The target is Stress-response A/B barrel domain-containing protein, from Dikarya.

Target sequence: MTIVHIVLFEFKPTVGLATIQDVCSRMLNLRTQCIHPTSQKPYIRASSGGRDNSPEGQQGGFSHGFVVEFENEDDRKYYLEKDPAHLSFVKSLDGIMQRARIVDYEPGVF

Starting nanobody, numbered sequentially along its chain: QVQLQESGGGLVQPGGSLRLSCAASGFTSSLGAMYWVRQAPGEGREWVSVITGSNGAAVYADSVKGRFTIARDNVKNTLYLLMDSLKSDDTAVYYCAAVSQDISTGYPTAHWGQGTQVTVSS

Modelled complex:
Amino acid sequence: MTIVHIVLFEFKPTVGLATIQDVCSRMLNLRTQCIHPTSQKPYIRASSGGRDNSPEGQQGGFSHGFVVEFENEDDRKYYLEKDPAHLSFVKSLDGIMQRARIVDYEPGVF
Amino acid sequence: QVQLQESGGGLVQPGGSLRLSCAASGFTSSLGAMYWVRQAPGEGREWVSVITGSNGAAVYADSVKGRFTIARDNVKNTLYLLMDSLKSDDTAVYYCAAVSQDISTGYPTAHWGQGTQVTVSS
């Protein structure tokens, strides 16, 4: 069952545009970096993201959003717990990220 | 088409060193992350180290930190694994892997070498 993984970023106020763009590029590049050693394949089904442009004013301080899709819970579990490219990316956010907000769902399950 | 070929495996005593090489060819765009992955007898494949295309950041499995060094020569398109202080637990087939993005479809593809045997035995 498809898993949708939503990530919202708020960057520290001292972080400049070049660093923000680098982080965003690296977040999207995880799809080309993450492979599962058992299946021997890339396992991020889809990935997209961008800078907030909502006119509603309900962003809560988050400036960028990303959507990552996995085919199943086992792939999400590996991504979160074991995948070296993802874990290295997360560690690289120390000193850059103010907050992150994460919401996951299965499409159509309410 | 991307091809990966490992070399440098062999038999070594505990405490010894080996240097593995992985020559990459046949790519039409820059390779993304490159990996060393190993498979011990009767076990599943286990990542050992990864080096990303951006900045060349290196990440190591806890079991090899401080003993193994991954390096990438972008001119020769060759990935290396320097293995020091080898232990019997390091005995495995070592695979090189790389991820590329298909220019025409945008989909990522993993490429794997044939593997090279490392045996650590007294």

None of these binders was made or tested, so every structure and binding effect here is a prediction.

Which binds the target more strongly, the A110G mutant or the starting nanobody, our first baseline? The baseline is predicted to. In the binder's CDR3, A110 rests against target P42, and with glycine there the complex can no longer be modelled with confidence. Losing the methyl group probably removes a useful contact and loosens the loop.

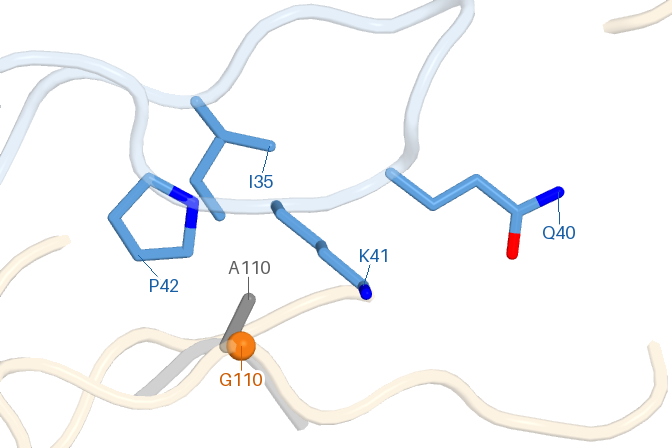
A110G beside target I35, Q40, K41 and P42, with the old side chain gray, the new one orange and target residues blue. The close-ups each come from a single predicted structure, whose polar contacts are dashed; the text counts only contacts that most of the models share.

Would the Y35R mutant be a stronger or a weaker candidate? Far weaker, the prediction says. Y35 in CDR1 hydrogen-bonds to the backbone of target Q33 and lies against target Q33 and I35. Arginine yields no reliable pose, perhaps because a flexible, charged chain cannot replace a rigid ring tipped with a hydroxyl.

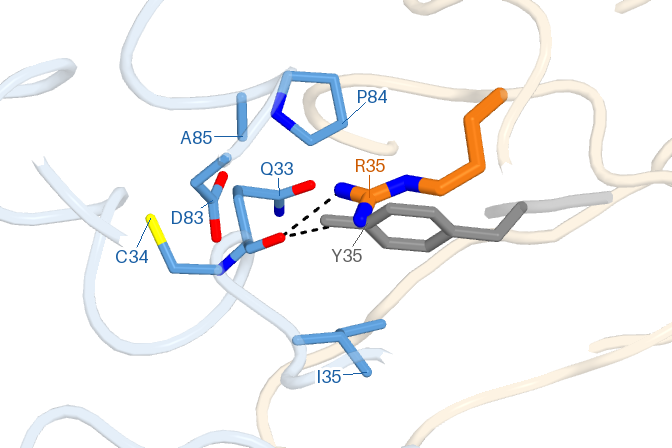
Y35R among target Q33, I35, P84 and A85.

Does V99I improve binding, or is it a liability? Neither; it is predicted to be neutral. V99 in CDR3 touches target T32 and I35, and the longer isoleucine also reaches target Q33. An extra contact need not bring a benefit, and the baseline keeps valine.

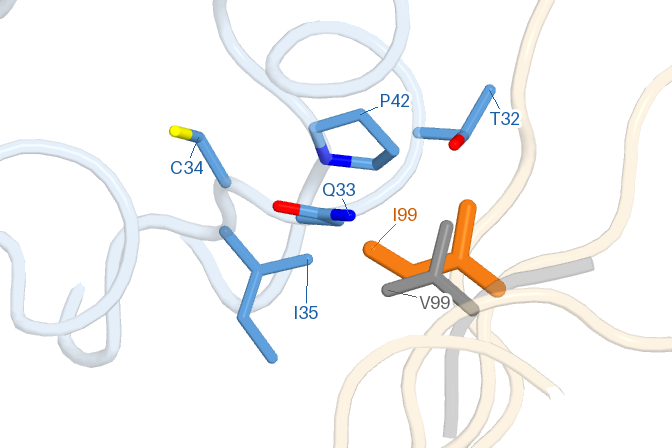
V99I with target T32, Q33 and I35.

Is binding lost with V59Y? Yes, predicted binding declines sharply. V59 in CDR2 makes a nonpolar contact with the ring of target P84, whereas the tyrosine mutant has no dependable placement. The aromatic side chain may be too bulky here.

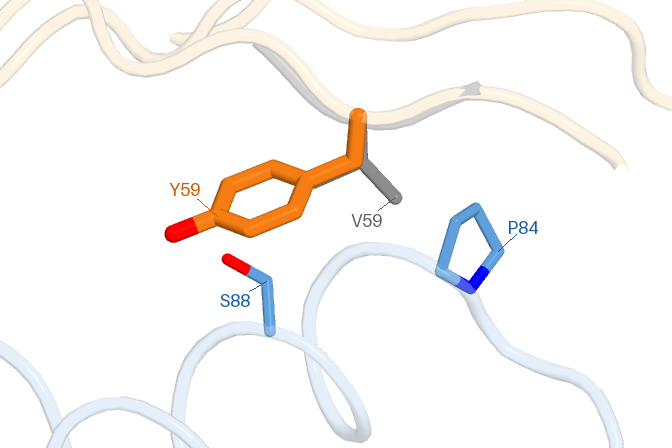
V59Y laid onto the baseline's pose, near target P84 and S88.

Does binding go up, go down or stay flat after P108S? Down, by a large predicted margin. P108 in CDR3 nestles against target R31 and P42, and serine leaves the binding arrangement uncertain. Proline likely supplies both a packing surface and a backbone constraint that shapes the loop.

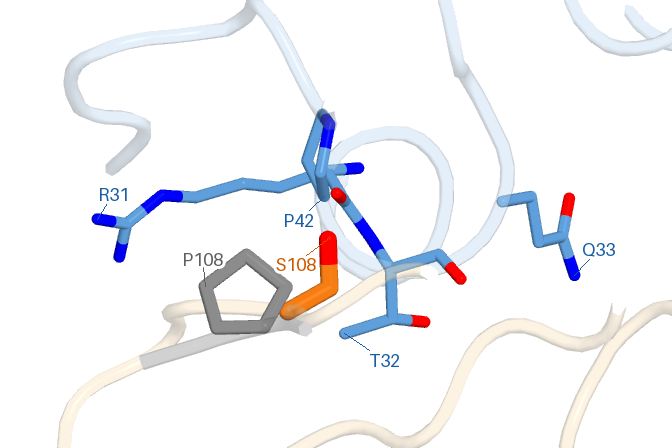
P108S laid onto the baseline's pose, near target R31, T32, Q33 and P42.

Relative to the baseline, would A110Q be expected to raise or lower binding? Lower it greatly, most likely. Alanine's contact with target P42 gives way to a complex with no convincing pose. Taken with the glycine result, this suggests that the CDR3 position needs a side chain but has little room for one.

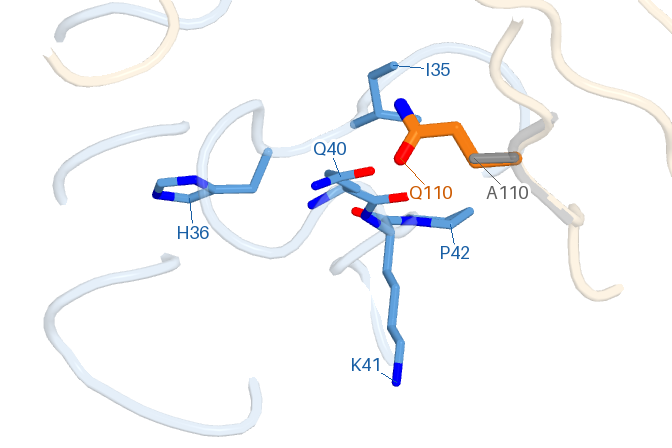
A110Q laid onto the baseline's pose, near target I35, Q40, K41 and P42.

Rank G106V against the baseline: which binds more strongly? The baseline, as computed. G106 in CDR3 only grazes target R31, yet the valine mutant cannot be placed reliably. So faint a contact does not explain the loss; the loop may need a backbone shape that glycine adopts more easily.

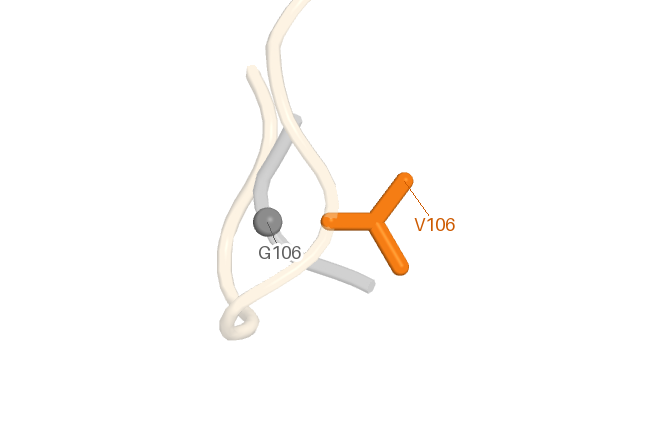
G106V laid onto the baseline's pose, with no target residue close enough to draw.

Would P108Q make a stronger or a weaker candidate? A much weaker one is predicted. Proline's fit against target R31 and P42 again gives way to an uncertain pose. Both a short and a long polar replacement fare badly, which points to the ring itself as what CDR3 needs here.

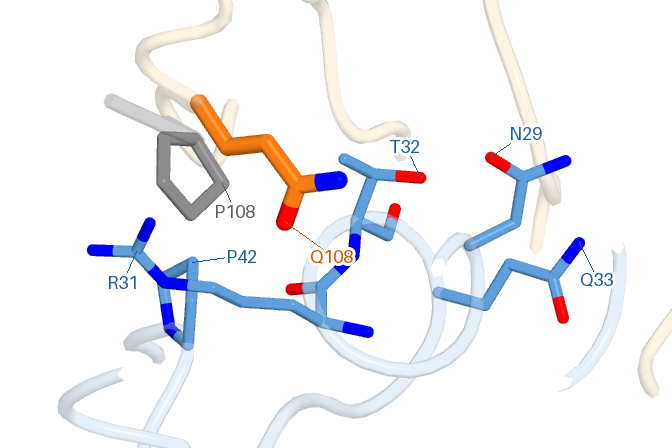
P108Q laid onto the baseline's pose, near target R31, T32, Q33 and P42.

Is A33V an improvement or a liability? It is modelled as a serious liability. The binder's A33, in CDR1, sits against target Q33, and with valine no trustworthy pose emerges. The two added carbons probably crowd a close fit.

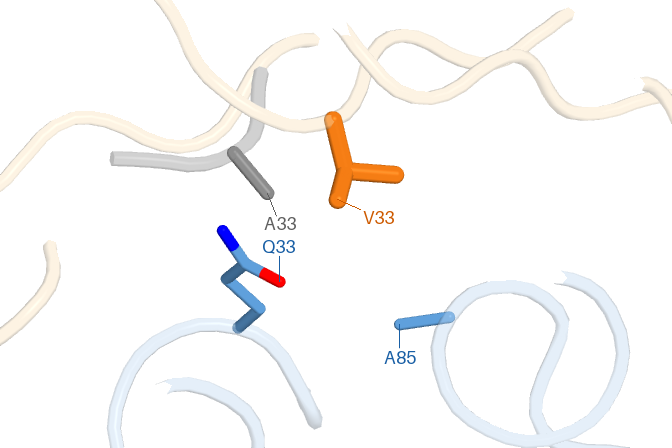
Binder swap A33V beside target Q33 and A85.

Does the nanobody lose binding with Y107E? No, it is predicted to gain. Y107 in CDR3 merely brushes target R31, whereas glutamate forms a salt bridge with it. Pairing opposite charges seems to outweigh a loss elsewhere, as binder Y35 stops packing against target Q33. E107 joins the baseline.

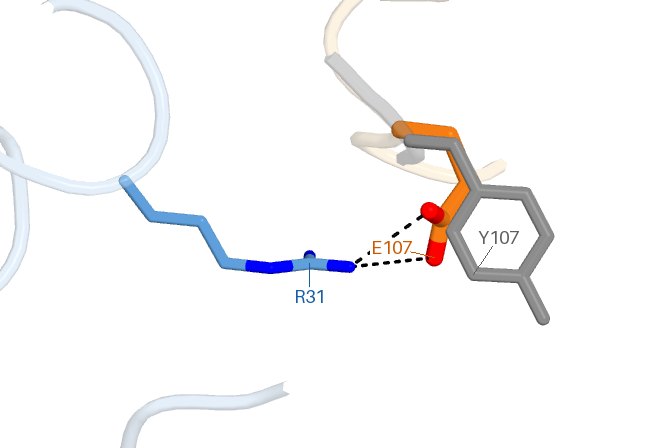
Y107E with target R31.

Up, down or flat: where does binding go after A33T? Far down, in the prediction. Threonine touches target Q33 just as alanine does, while the binder's framework R45 gains contact with target P37 and loses its hydrogen bond to target Q40. These changes hardly explain so large a drop, but a branched side chain, whether valine or threonine, may push CDR1 out of place.

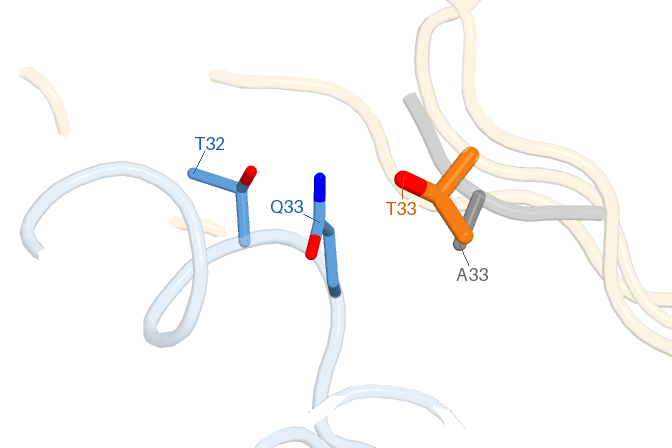
Binder swap A33T beside target T32 and Q33.

Should we expect G32S to raise or lower binding relative to the baseline? Raise it, most likely. The binder's G32, in CDR1, has no consistent contact with the target, but serine both touches and hydrogen-bonds to target T32. A short hydroxyl side chain seems well matched to this polar helix residue. S32 is carried forward alongside E107.

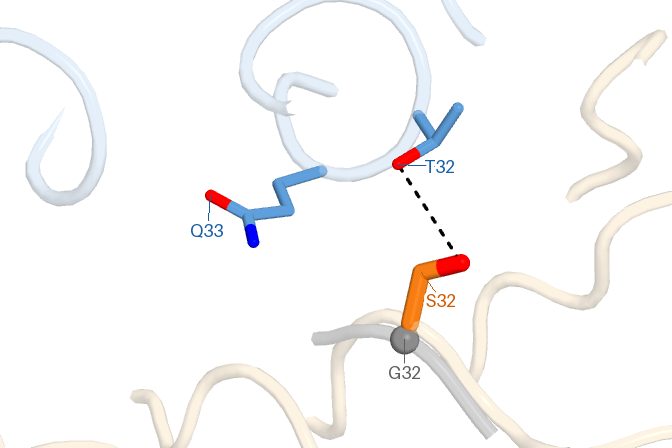
Binder swap G32S beside target T32 and Q33.

Which binds more strongly, the S32Y mutant or the new baseline? The baseline, by a wide computed margin. Serine's hydrogen bond and packing with target T32 give way to a poorly defined complex. Tyrosine also has a hydroxyl, but its large ring probably carries that group too far out and crowds the helix.

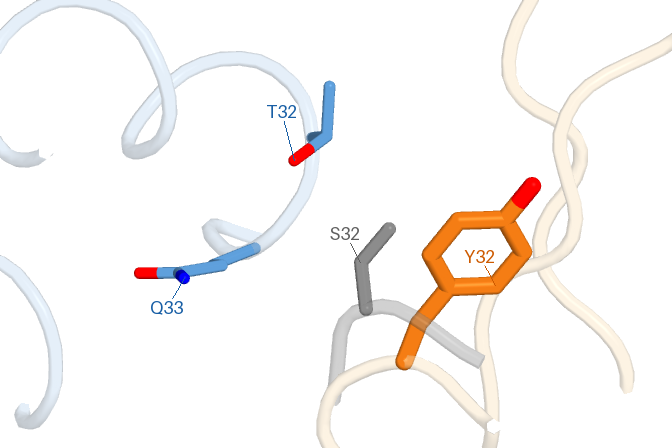
Binder swap S32Y laid onto the baseline's pose, near target T32 and Q33.

Would the Y35V mutant be a stronger or a weaker binder? It is predicted to be far weaker. Binder Y35 still hydrogen-bonds to the backbone of target Q33 and touches target I35, while the valine mutant finds no clear placement. Valine is short and has no hydroxyl, so it presumably cannot do the same work in CDR1.

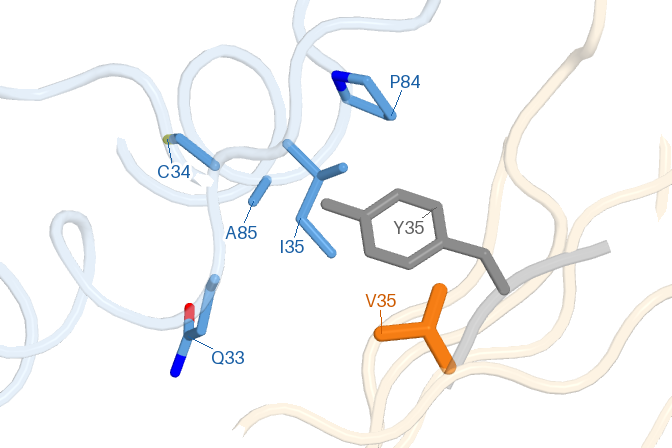
Binder swap Y35V among target Q33, I35, P84 and A85.

Does T52I help binding, or hinder it? It helps, according to the prediction. T52 in CDR2 lies against target Q33; isoleucine keeps that contact and adds target A85. The larger nonpolar side chain plausibly suits that alanine's methyl group. I52 enters the baseline with S32 and E107.

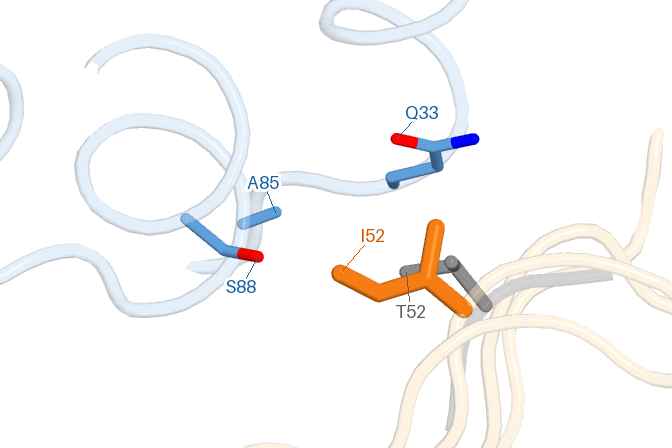
T52I with target Q33, A85 and S88.

Is binding lost with Y35M? Yes, modelled binding falls steeply. Methionine preserves the CDR1 contact with target I35 but cannot supply tyrosine's hydrogen bond to the backbone of target Q33. Nonpolar contact alone appears insufficient, although none of the swaps here separates the value of the hydroxyl from that of the ring.

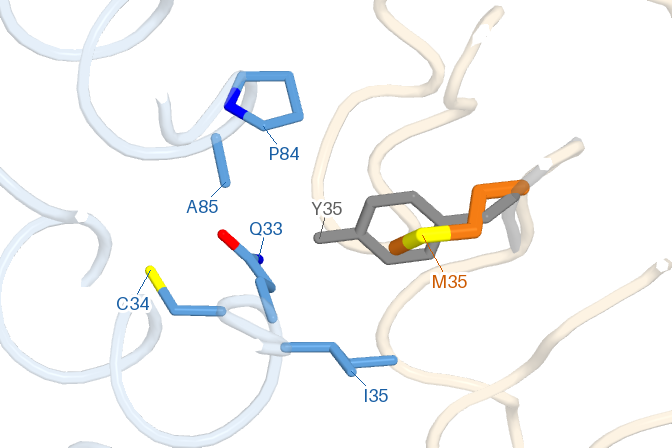
Binder swap Y35M among target Q33, I35, P84 and A85.

After V59L, is binding up, down or flat? Flat, as computed. Leucine retains valine's contact with target P84 and extends to target S88, to no evident advantage. This CDR2 position seems to tolerate a modestly larger aliphatic group, though not tyrosine's ring. Valine stays.

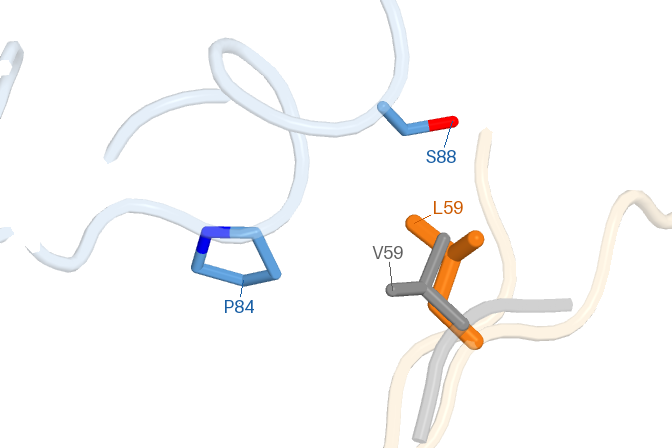
V59L with target P84 and S88.

Would A110P be expected to raise or lower binding against the baseline? Lower it, most likely. Proline keeps alanine's contact with target P42 and adds target K41, so the contacts do not account for the decline. Its extra bulk or restricted backbone may suit this part of CDR3 poorly.

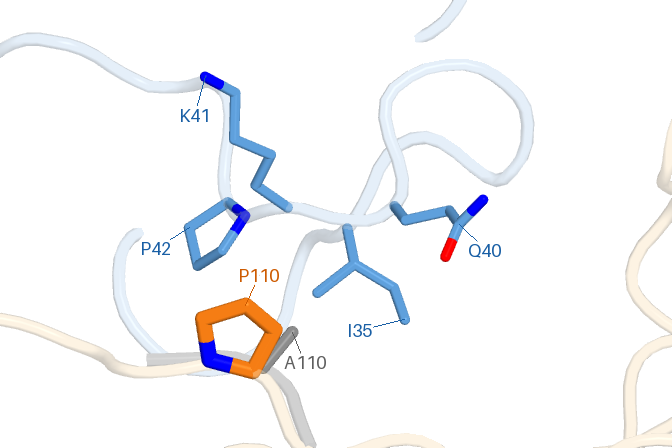
A110P beside target I35, Q40, K41 and P42.

Set E107D against the baseline: which binds more strongly? Neither; their predicted binding is about equal. Aspartate is one carbon shorter than glutamate but still forms the salt bridge from CDR3 to target R31. The charge appears to matter more than the exact reach, and E107 is retained.

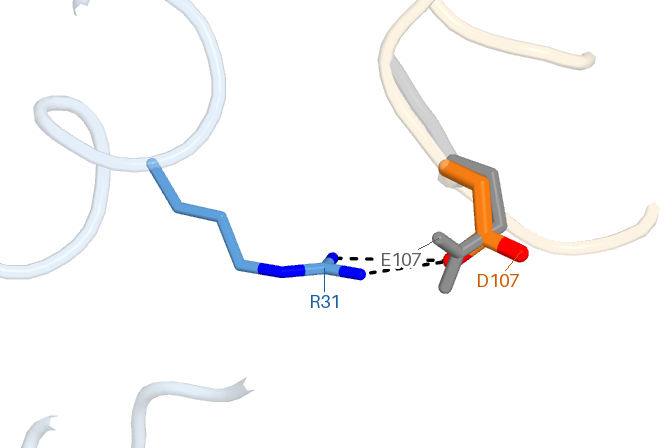
E107D with target R31.

The best design overall combines G32S, T52I and Y107E, and is predicted to bind far better than the starting nanobody.

Its sequence: QVQLQESGGGLVQPGGSLRLSCAASGFTSSLSAMYWVRQAPGEGREWVSVIIGSNGAAVYADSVKGRFTIARDNVKNTLYLLMDSLKSDDTAVYYCAAVSQDISTGEPTAHWGQGTQVTVSS

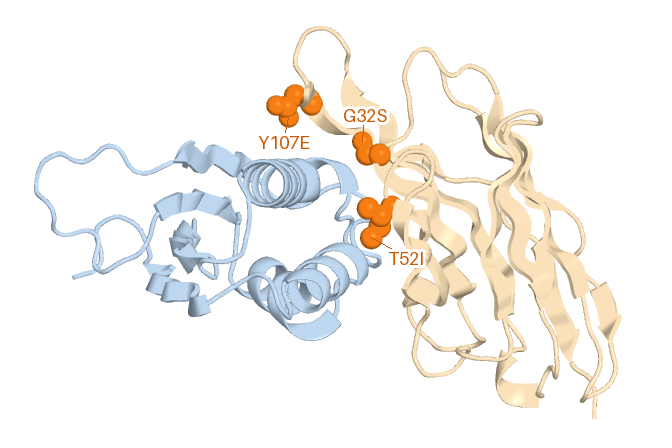
The whole final complex, with the target pale blue, the binder pale orange and the side chains that differ from the start as orange spheres.

Against this target, the predictions favor a binder that matches the helical stretch of R31, T32 and Q33 residue by residue. That means an acidic side chain at binder position 107 for target R31, a small hydrogen-bonding serine at binder 32 for target T32, and tyrosine at binder 35 for the backbone of target Q33 and the nearby I35. Isoleucine at binder 52 spans target Q33 and A85, while valine or leucine at binder 59 covers target P84. Either valine or isoleucine serves at binder 99. The binder's R45, W47, V50, Q101 and W112 also line the modelled interface, but no mutant probes their preferences.

The predictions also favor keeping the binder's compact and loop-shaping residues: A33, G106, P108 and A110. They argue against branching at binder 33, a large aromatic ring at 32 or 59, and replacing the tyrosine at 35. Added contact alone is a poor guide, since the favored swaps each pair a nearby target residue with suitable chemistry in a side chain that appears to fit the space.